# Shaping a minibinder against aspartate 1-decarboxylase

The target, aspartate 1-decarboxylase from Actinomycetota: MLRTMLTAKIHRATVTQADLHYVGSVTIDADLLEAADLLPGEQVTIVDINNGARLETYAIAGPAGSGVIGINGAAARLVQPGDLVIIIAYGMMDDAEARRHVPRVLFVDAENRIIGRGHDPAEALPDDPSSLRGDLAVPGNPVTAAARRGTPTHQAPVALPASRTVVAPR

The starting minibinder, 86 residues long: GKIKMSYGEVLRNPELAKLFREAWEALFEVMEEEGLDIENSRIFFDELEISDDYKEFTYRVEINGKTYRIYIRFEDGEVSYEIEEQ

Co-folded model of the target and the binder:
Amino acid sequence: MLRTMLTAKIHRATVTQADLHYVGSVTIDADLLEAADLLPGEQVTIVDINNGARLETYAIAGPAGSGVIGINGAAARLVQPGDLVIIIAYGMMDDAEARRHVPRVLFVDAENRIIGRGHDPAEALPDDPSSLRGDLAVPGNPVTAAARRGTPTHQAPVALPASRTVVAPR
Amino acid sequence: GKIKMSYGEVLRNPELAKLFREAWEALFEVMEEEGLDIENSRIFFDELEISDDYKEFTYRVEINGKTYRIYIRFEDGEVSYEIEEQ
């Protein structure tokens, strides 16, 4: 049986640029790709923490040590510079390999420098109050369920009306 | 009176994070209104400036070898902009 398994996660990386010129892809600092064991051309999923957007694309290598996370193509309308993202990779492996598989989890700072590494997909960086462990949710706890009324997305779009408010030059 | 903020600081404040998304939407409206070649742009966020009277998001936009700085200002519930070629 083949299983689709998490192979890599870059947690809470900061988007540094949006490039409408390029065809849909994500540019990732080559040092991050290497640490995550991601190849140029490999498929990744991007989850935008700030607005809840989720997209699939492929990685291309950016300058090593630059901290670049560049959203290329039309996805730049959804994922803006300054947004925090989770970059996720999956791989297919047989059942035996899957049972011994250890994913690579990277924690980065605001400049996308690696500040921690892990192997637990639920792991959060200690002492980061903006990051919650995935295993903290307890199913069926009414207080916990009521207290976690999340905004599904922080919706910026309706602050500029759909009928468009003209932005005036100064 | 001016305070400059990085995007990490902006994202930790819900009201500023909401304005940050509004500024992004406004940026595309400005680029369209100014007739800029959006399809060939590369966009960077520079800073948020907070003053007593306004909040201003600054973007750097590279298009076809030219660089523009675009300022999106929120003041008294209104949105305005300034654009300058570098």

The site centres on two stretches of the target. Gln17 to His21 offers an exposed backbone edge, which pairs with the binder's second strand and the loop before it. Ala76 to Leu84, together with Thr14 and Asn50, receives the binder's two helices.

Every structure here is computed, and every outcome is a prediction of how binding changes, with no measurement behind it. Each candidate is made from the best design so far, the incumbent, and compared with it. Mutations are always in the binder.

## The helical face and its neighbouring strand

What happens with methionine in place of Phe20, in the second helix?

Result: Predicted affinity decreases, and the starting design stays. Phe20 rests against target Gly82 and hydrogen-bonds through its backbone to target Gln80. A flat ring may suit the exposed backbone at a glycine, but the candidate has no reliable pose in which to check that idea.

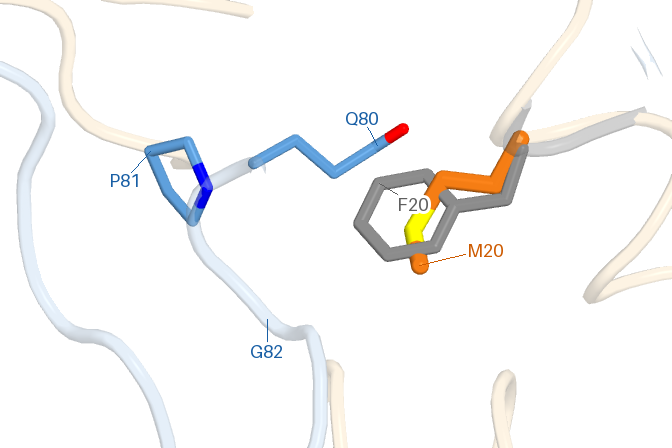
Methionine in place of Phe20, overlaid on the earlier pose near target Gln80, Pro81 and Gly82, with the old side chain gray, the new one orange and target residues blue. In every panel, a dashed line is a polar contact in that particular model; only those that persist from model to model count as bonds in the text.

How does the first helix respond to arginine in place of Tyr7?

Result: The predicted effect is neutral, so tyrosine remains. Although the pose shifts, arginine lies against target Thr14 and Gly82 just as tyrosine does. Its long aliphatic stem can probably stand in for the ring.

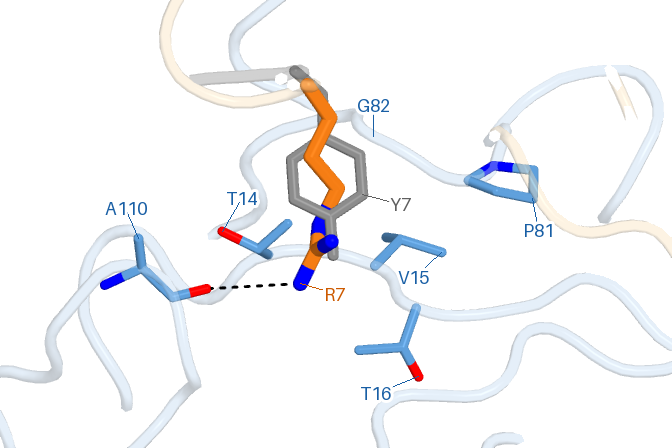
Arginine in place of Tyr7, near target Thr14, Thr16 and Gly82.

What about lysine in place of Ala26, in the second helix?

Result: Predicted affinity is about the same, and the incumbent stands. Alanine only grazes target Leu160, while lysine, in a different pose, finds no lasting partner. The position appears to contribute little.

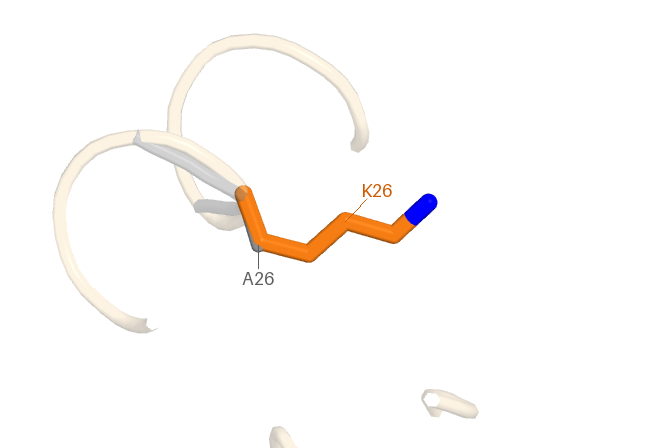
Lysine in place of Ala26, with the old binder overlaid on the new pose and no target residue near enough to draw.

What follows from tyrosine in place of Phe28, in the second helix, together with leucine in place of Arg42, in the second strand?

Result: Predicted affinity decreases sharply, and neither mutation is kept. In the incumbent, Phe28 leans on target Arg77 and Arg42 forms a salt bridge with target Asp19. Leucine cannot supply that charge, and tyrosine adds a hydroxyl that needs accommodating. Either could be responsible, and the candidate cannot be placed with confidence.

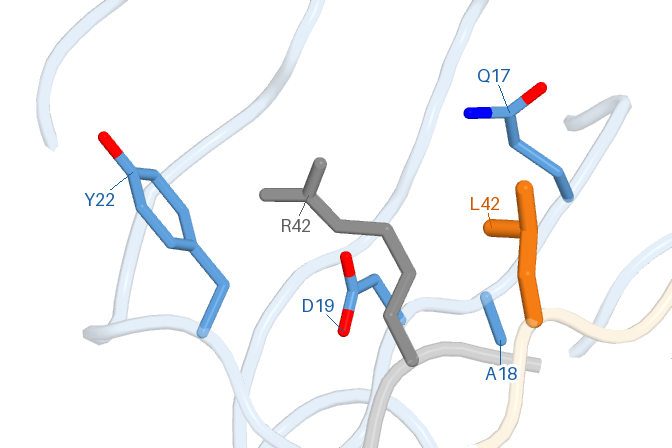
Leucine in place of Arg42, near target Gln17, Ala18, Asp19 and Tyr22.

How does the second helix fare with tyrosine in place of Trp24?

Result: The predicted effect is positive, and this candidate becomes the incumbent. Tryptophan touches target Ala18, Gln80 and Pro81 and hydrogen-bonds to the backbone of Ala76 and Arg77. Tyrosine keeps the bond to Ala76 and nestles against Arg77, Gln80 and Pro81.

As the pose shifts, binder Glu39 gains a salt bridge to target Arg77, and binder Arg21 and Ile43 reach target Asn51 and Pro81, respectively. A smaller ring that still donates a hydrogen bond may let the surrounding interface settle more closely.

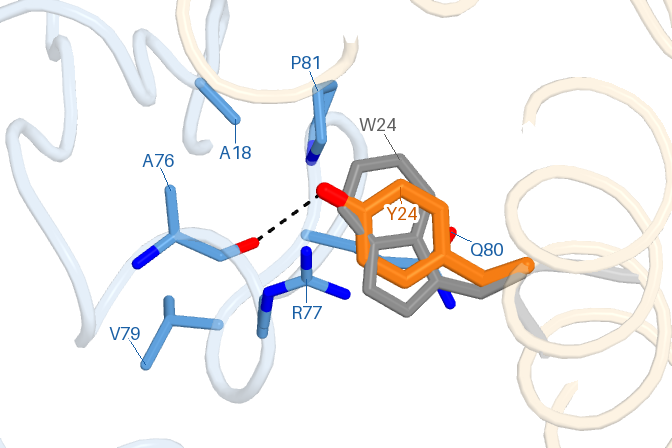
Tyrosine in place of Trp24, with the old binder overlaid on the new pose near target Ala76, Arg77, Gln80 and Pro81.

Back in the first helix, what does proline in place of Tyr7 do?

Result: Predicted affinity increases, and proline is carried forward. It keeps the contact with target Gly82 but gives up Thr14, and in the shifted pose binder Glu56 and Glu82 lose their contacts with target Arg170. These losses do not explain the gain. Proline often suits the beginning of a helix, so backbone rigidity is one possible reason.

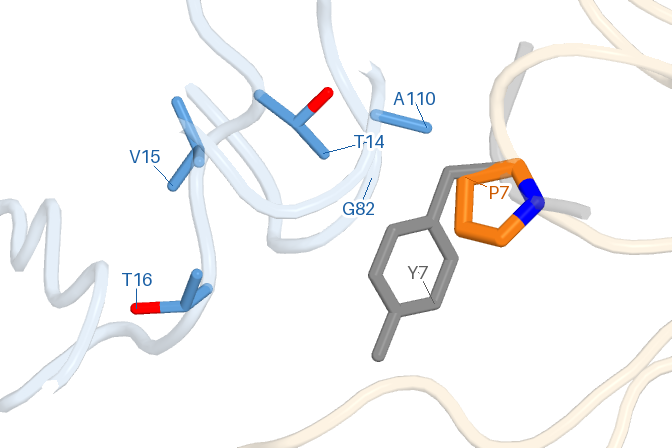
Proline in place of Tyr7, near target Thr14, Thr16 and Gly82.

## Contacts around target Asn50, Asp19 and Gly82

What comes of phenylalanine in place of Leu11 in the first helix, glutamine in place of Arg21 in the second, and tyrosine in place of Ile43 in the second strand?

Result: The predicted effect is strongly negative, and the incumbent holds. Its Leu11 fits against target Asn50, Asp83 and Leu84, and its Arg21 hydrogen-bonds to the backbone of Asn50. Its Ile43 pairs backbone to backbone with target Ala18 and touches Pro81. Two added rings might crowd these places, but no dependable pose emerges and the three mutations cannot be separated.

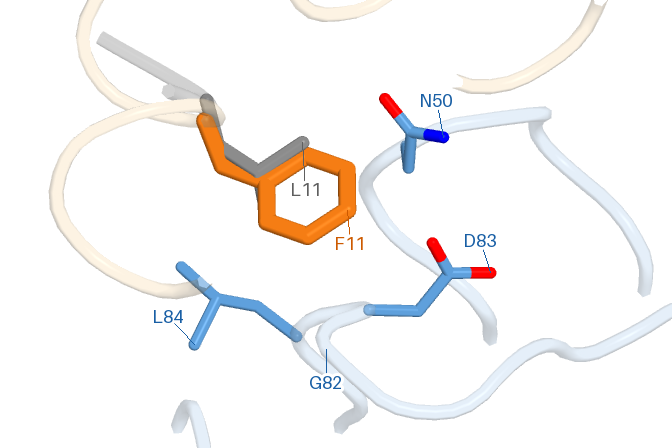
Phenylalanine in place of Leu11, overlaid on the earlier pose near target Asn50, Asp83 and Leu84.

And methionine in place of Ile3, in the first strand, with methionine in place of Arg21 and glycine in place of Arg42?

Result: Predicted affinity decreases greatly, so all three are dropped. Ile3 has no stable target contact, whereas Arg21 bonds to the backbone of target Asn50. Arg42 now touches target Gln17 and hydrogen-bonds to Tyr22, besides bridging to Asp19. Glycine removes that side chain and may loosen the strand, while methionine lacks arginine's hydrogen-bond donors. These remain suspicions, since the candidate has no trustworthy pose.

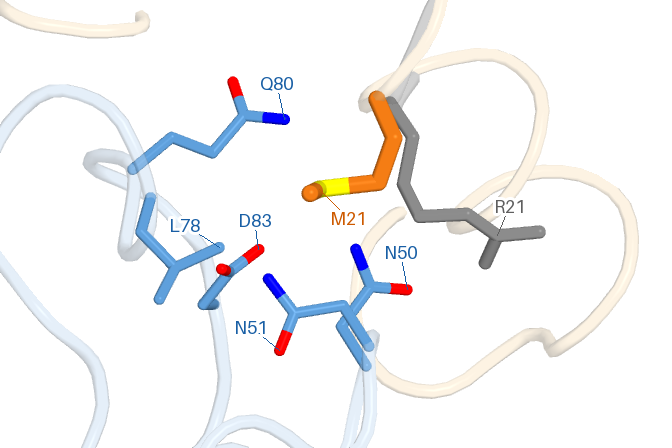
Methionine in place of Arg21, overlaid on the earlier pose near target Asn50, Gln80 and Asp83.

With Pro7 and Tyr24 in the binder, what does methionine in place of Phe20 do?

Result: The predicted effect is again negative, and phenylalanine stays. The pose shifts, yet methionine keeps the backbone hydrogen bond to target Gln80 and the packing against Gln80 and Gly82. The contacts leave the decrease unexplained.

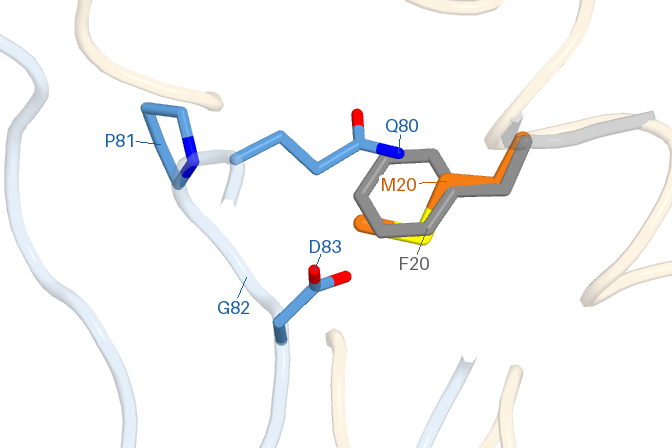
Methionine in place of Phe20, with the old binder overlaid on the new pose near target Gln80 to Asp83.

## The second helix, from rim to centre

What happens with phenylalanine in place of Glu22, in the second helix?

Result: Predicted affinity hardly moves, and glutamate is retained. The pose shifts, but neither side chain holds a steady contact with the target, which may be why exchanging a charge for a ring matters so little.

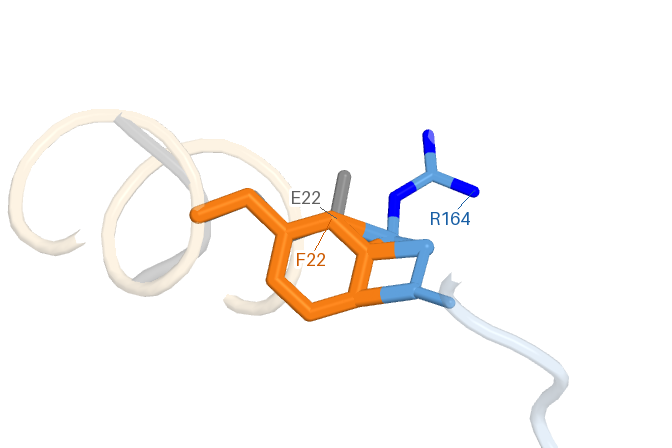
Phenylalanine in place of Glu22, with the old binder overlaid on the new pose near target Arg164.

What of serine in place of Glu34, later in that helix, with arginine in place of Glu84, in the fifth strand?

Result: The predicted effect is neutral, and the incumbent is unchanged. Neither position engages the target before or after, despite a shift in pose. Making the binder less negative at these sites seems to offer nothing.

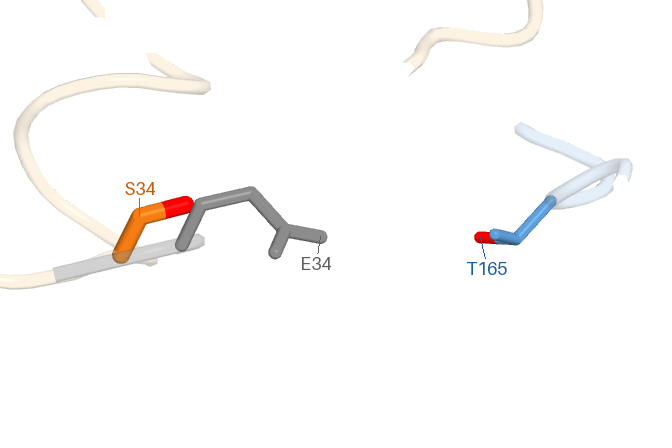
Serine in place of Glu34, near target Thr165.

How does the middle of the helix respond to lysine in place of Tyr24?

Result: There is a large decrease in predicted affinity, and tyrosine stays. Its ring lies against target Arg77, Gln80 and Pro81 while its hydroxyl bonds to the backbone of Ala76. The lysine candidate yields no convincing pose. Since tryptophan and tyrosine both fare better here, the site probably favors a broad ring with a fixed donor over a flexible, charged chain.

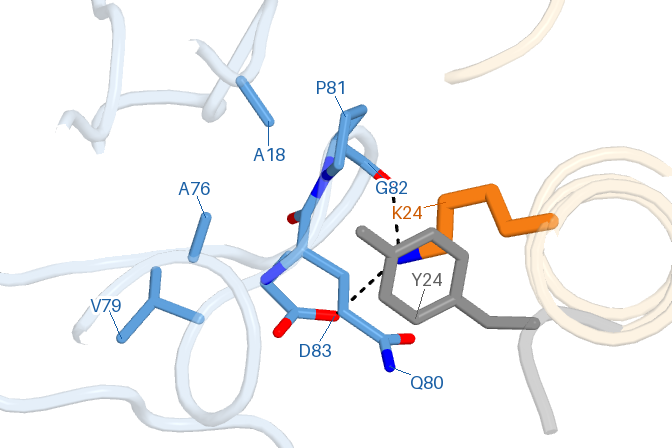
Lysine in place of Tyr24, near target Ala18, Ala76, Gln80 and Pro81.

## The two helices and the supporting sheet

What follows from lysine in place of Met5 in the first strand, arginine in place of Leu11 in the first helix, and tryptophan in place of Tyr81 in the fifth strand?

Result: Predicted affinity decreases, and the candidate is set aside. Arg11 gains a salt bridge to target Asp83 and a contact with Gln80, but lacks leucine's contact with Leu84. Trp81 loses tyrosine's contact with target Thr165, and position 5 has no steady partner either way.

In the shifted pose, binder Phe20 stops packing against target Gln80 and Gly82, and binder Tyr59 loses its hydrogen bond to Gln80. The new salt bridge apparently does not pay for these losses, though no single mutation can be blamed.

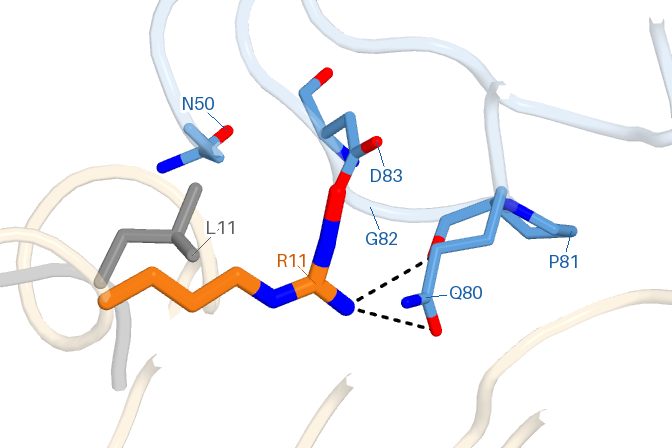
Arginine in place of Leu11, with the old binder overlaid on the new pose near target Asn50, Gln80 and Asp83.

What about glycine in place of Leu11, with methionine in place of Ile50 in the second strand and phenylalanine in place of Ile83 in the fifth?

Result: The predicted effect is positive, and all three enter the incumbent. Gly11 trades leucine's packing for a backbone hydrogen bond to target Asn50. The pose shifts, and the binder's neighbouring Arg12 now touches target Leu84 and hydrogen-bonds to target Thr14 and the backbone of the target's own Arg12. Meanwhile binder Pro7 leaves target Gly82, and binder Arg42 leaves target Gln17.

Removing leucine may make room for the binder's Arg12. Positions 50 and 83 make no lasting target contact, but they could act through the fold, so the credit belongs to the set.

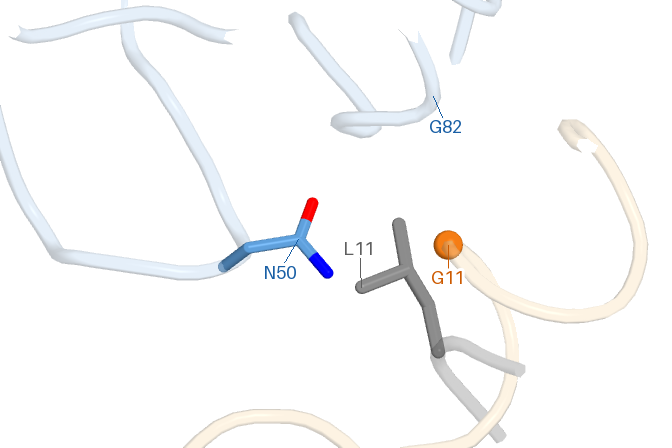
Glycine in place of Leu11, with the old binder overlaid on the new pose near target Asn50 and Gly82.

On this background, what comes of methionine in place of Phe20 together with isoleucine in place of Met50?

Result: Predicted affinity increases, and both are kept. Met20 preserves the backbone hydrogen bond to target Gln80 and the contact with Gly82. It lacks phenylalanine's packing against Gln80, which binder Arg21 now touches in the shifted pose. Binder Asn40 exchanges its hydrogen bond to target His21 for packing, and the restored Ile50 has no steady target contact.

Methionine alone lowers predicted affinity on two earlier backgrounds. The gain may therefore reflect its altered surroundings, the return of isoleucine, or both.

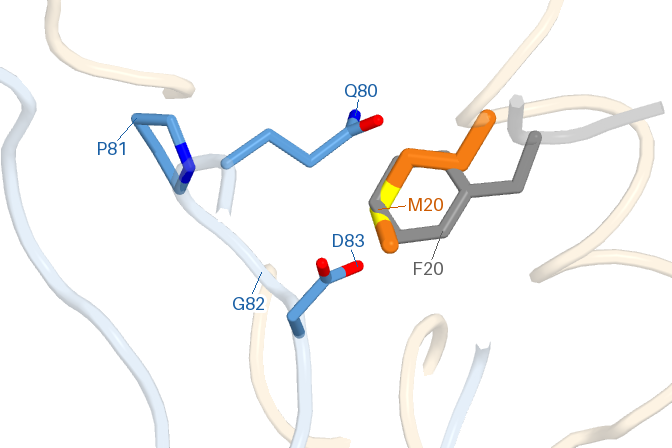
Methionine in place of Phe20, near target Gln80, Pro81, Gly82 and Asp83.

How does this incumbent respond to phenylalanine in place of Glu22?

Result: Predicted affinity is essentially unchanged, and glutamate stays. Where Glu22 just brushes target Leu160, the ring packs against Leu160 and Pro161. With the shift in pose, binder Glu15 meets target Val158, binder Leu19 meets target Leu160, and binder Tyr81 forms a backbone hydrogen bond with target Arg170. All these partners lie in the target's terminal loop, which may be too mobile to reward extra contact.

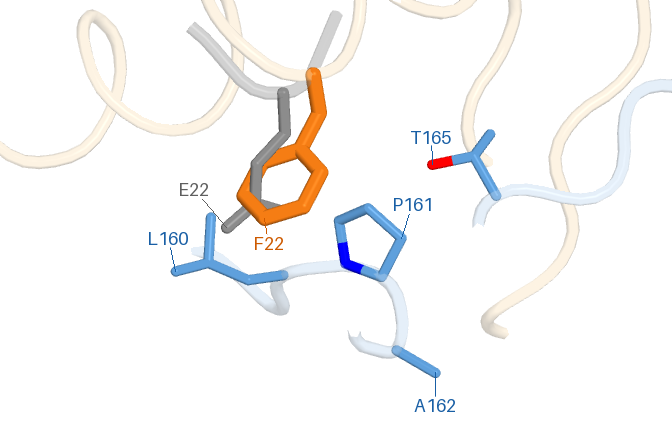
Phenylalanine in place of Glu22, near target Leu160, Pro161, Ala162 and Thr165.

## The whole interface

The best design overall carries Pro7, Gly11, Met20, Tyr24 and Phe83. Its predicted affinity is far higher than that of the start, and its interface is modelled with confidence.

Its sequence: GKIKMSPGEVGRNPELAKLMREAYEALFEVMEEEGLDIENSRIFFDELEISDDYKEFTYRVEINGKTYRIYIRFEDGEVSYEFEEQ

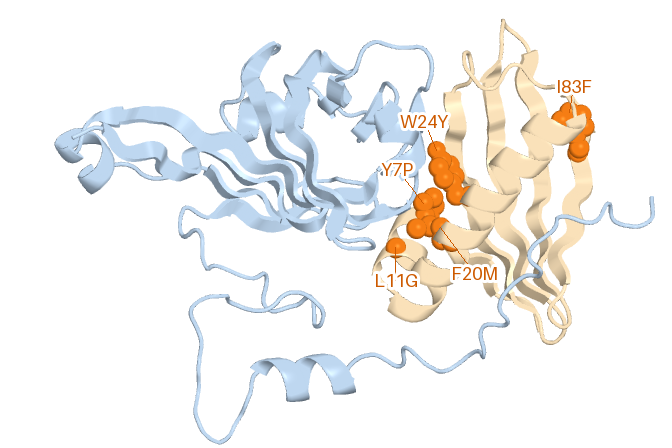
The whole final complex, with the target pale blue, the binder pale orange and the side chains that differ from the start as orange spheres.

What, then, does this target want? At binder position 24, the predictions favor an aromatic hydrogen-bond donor that reaches the backbone of target Ala76, with tyrosine ahead of tryptophan. Position 20 supplies a hydrophobic side chain over target Gly82, and the choice of phenylalanine or methionine appears to depend on context. In the first helix, they favor proline at 7 and, as part of a combination, glycine at 11, with binder Arg12 reaching target Thr14 and Leu84.

The favored design also pairs the backbone of its Ser41 and Ile43 with target Leu20 and Ala18. Complementary charges flank the centre: binder Arg42 meets target Asp19, binder Arg21 meets target Asp83, and binder Glu39 meets target Arg77, against which binder Phe28 also packs. None of these binder residues is tested alone.

The predictions argue against lysine at 24, and against combinations that remove Arg21 or Arg42 or add bulk at 11 and 43. They give little reason to pursue extra contacts with the target's terminal loop.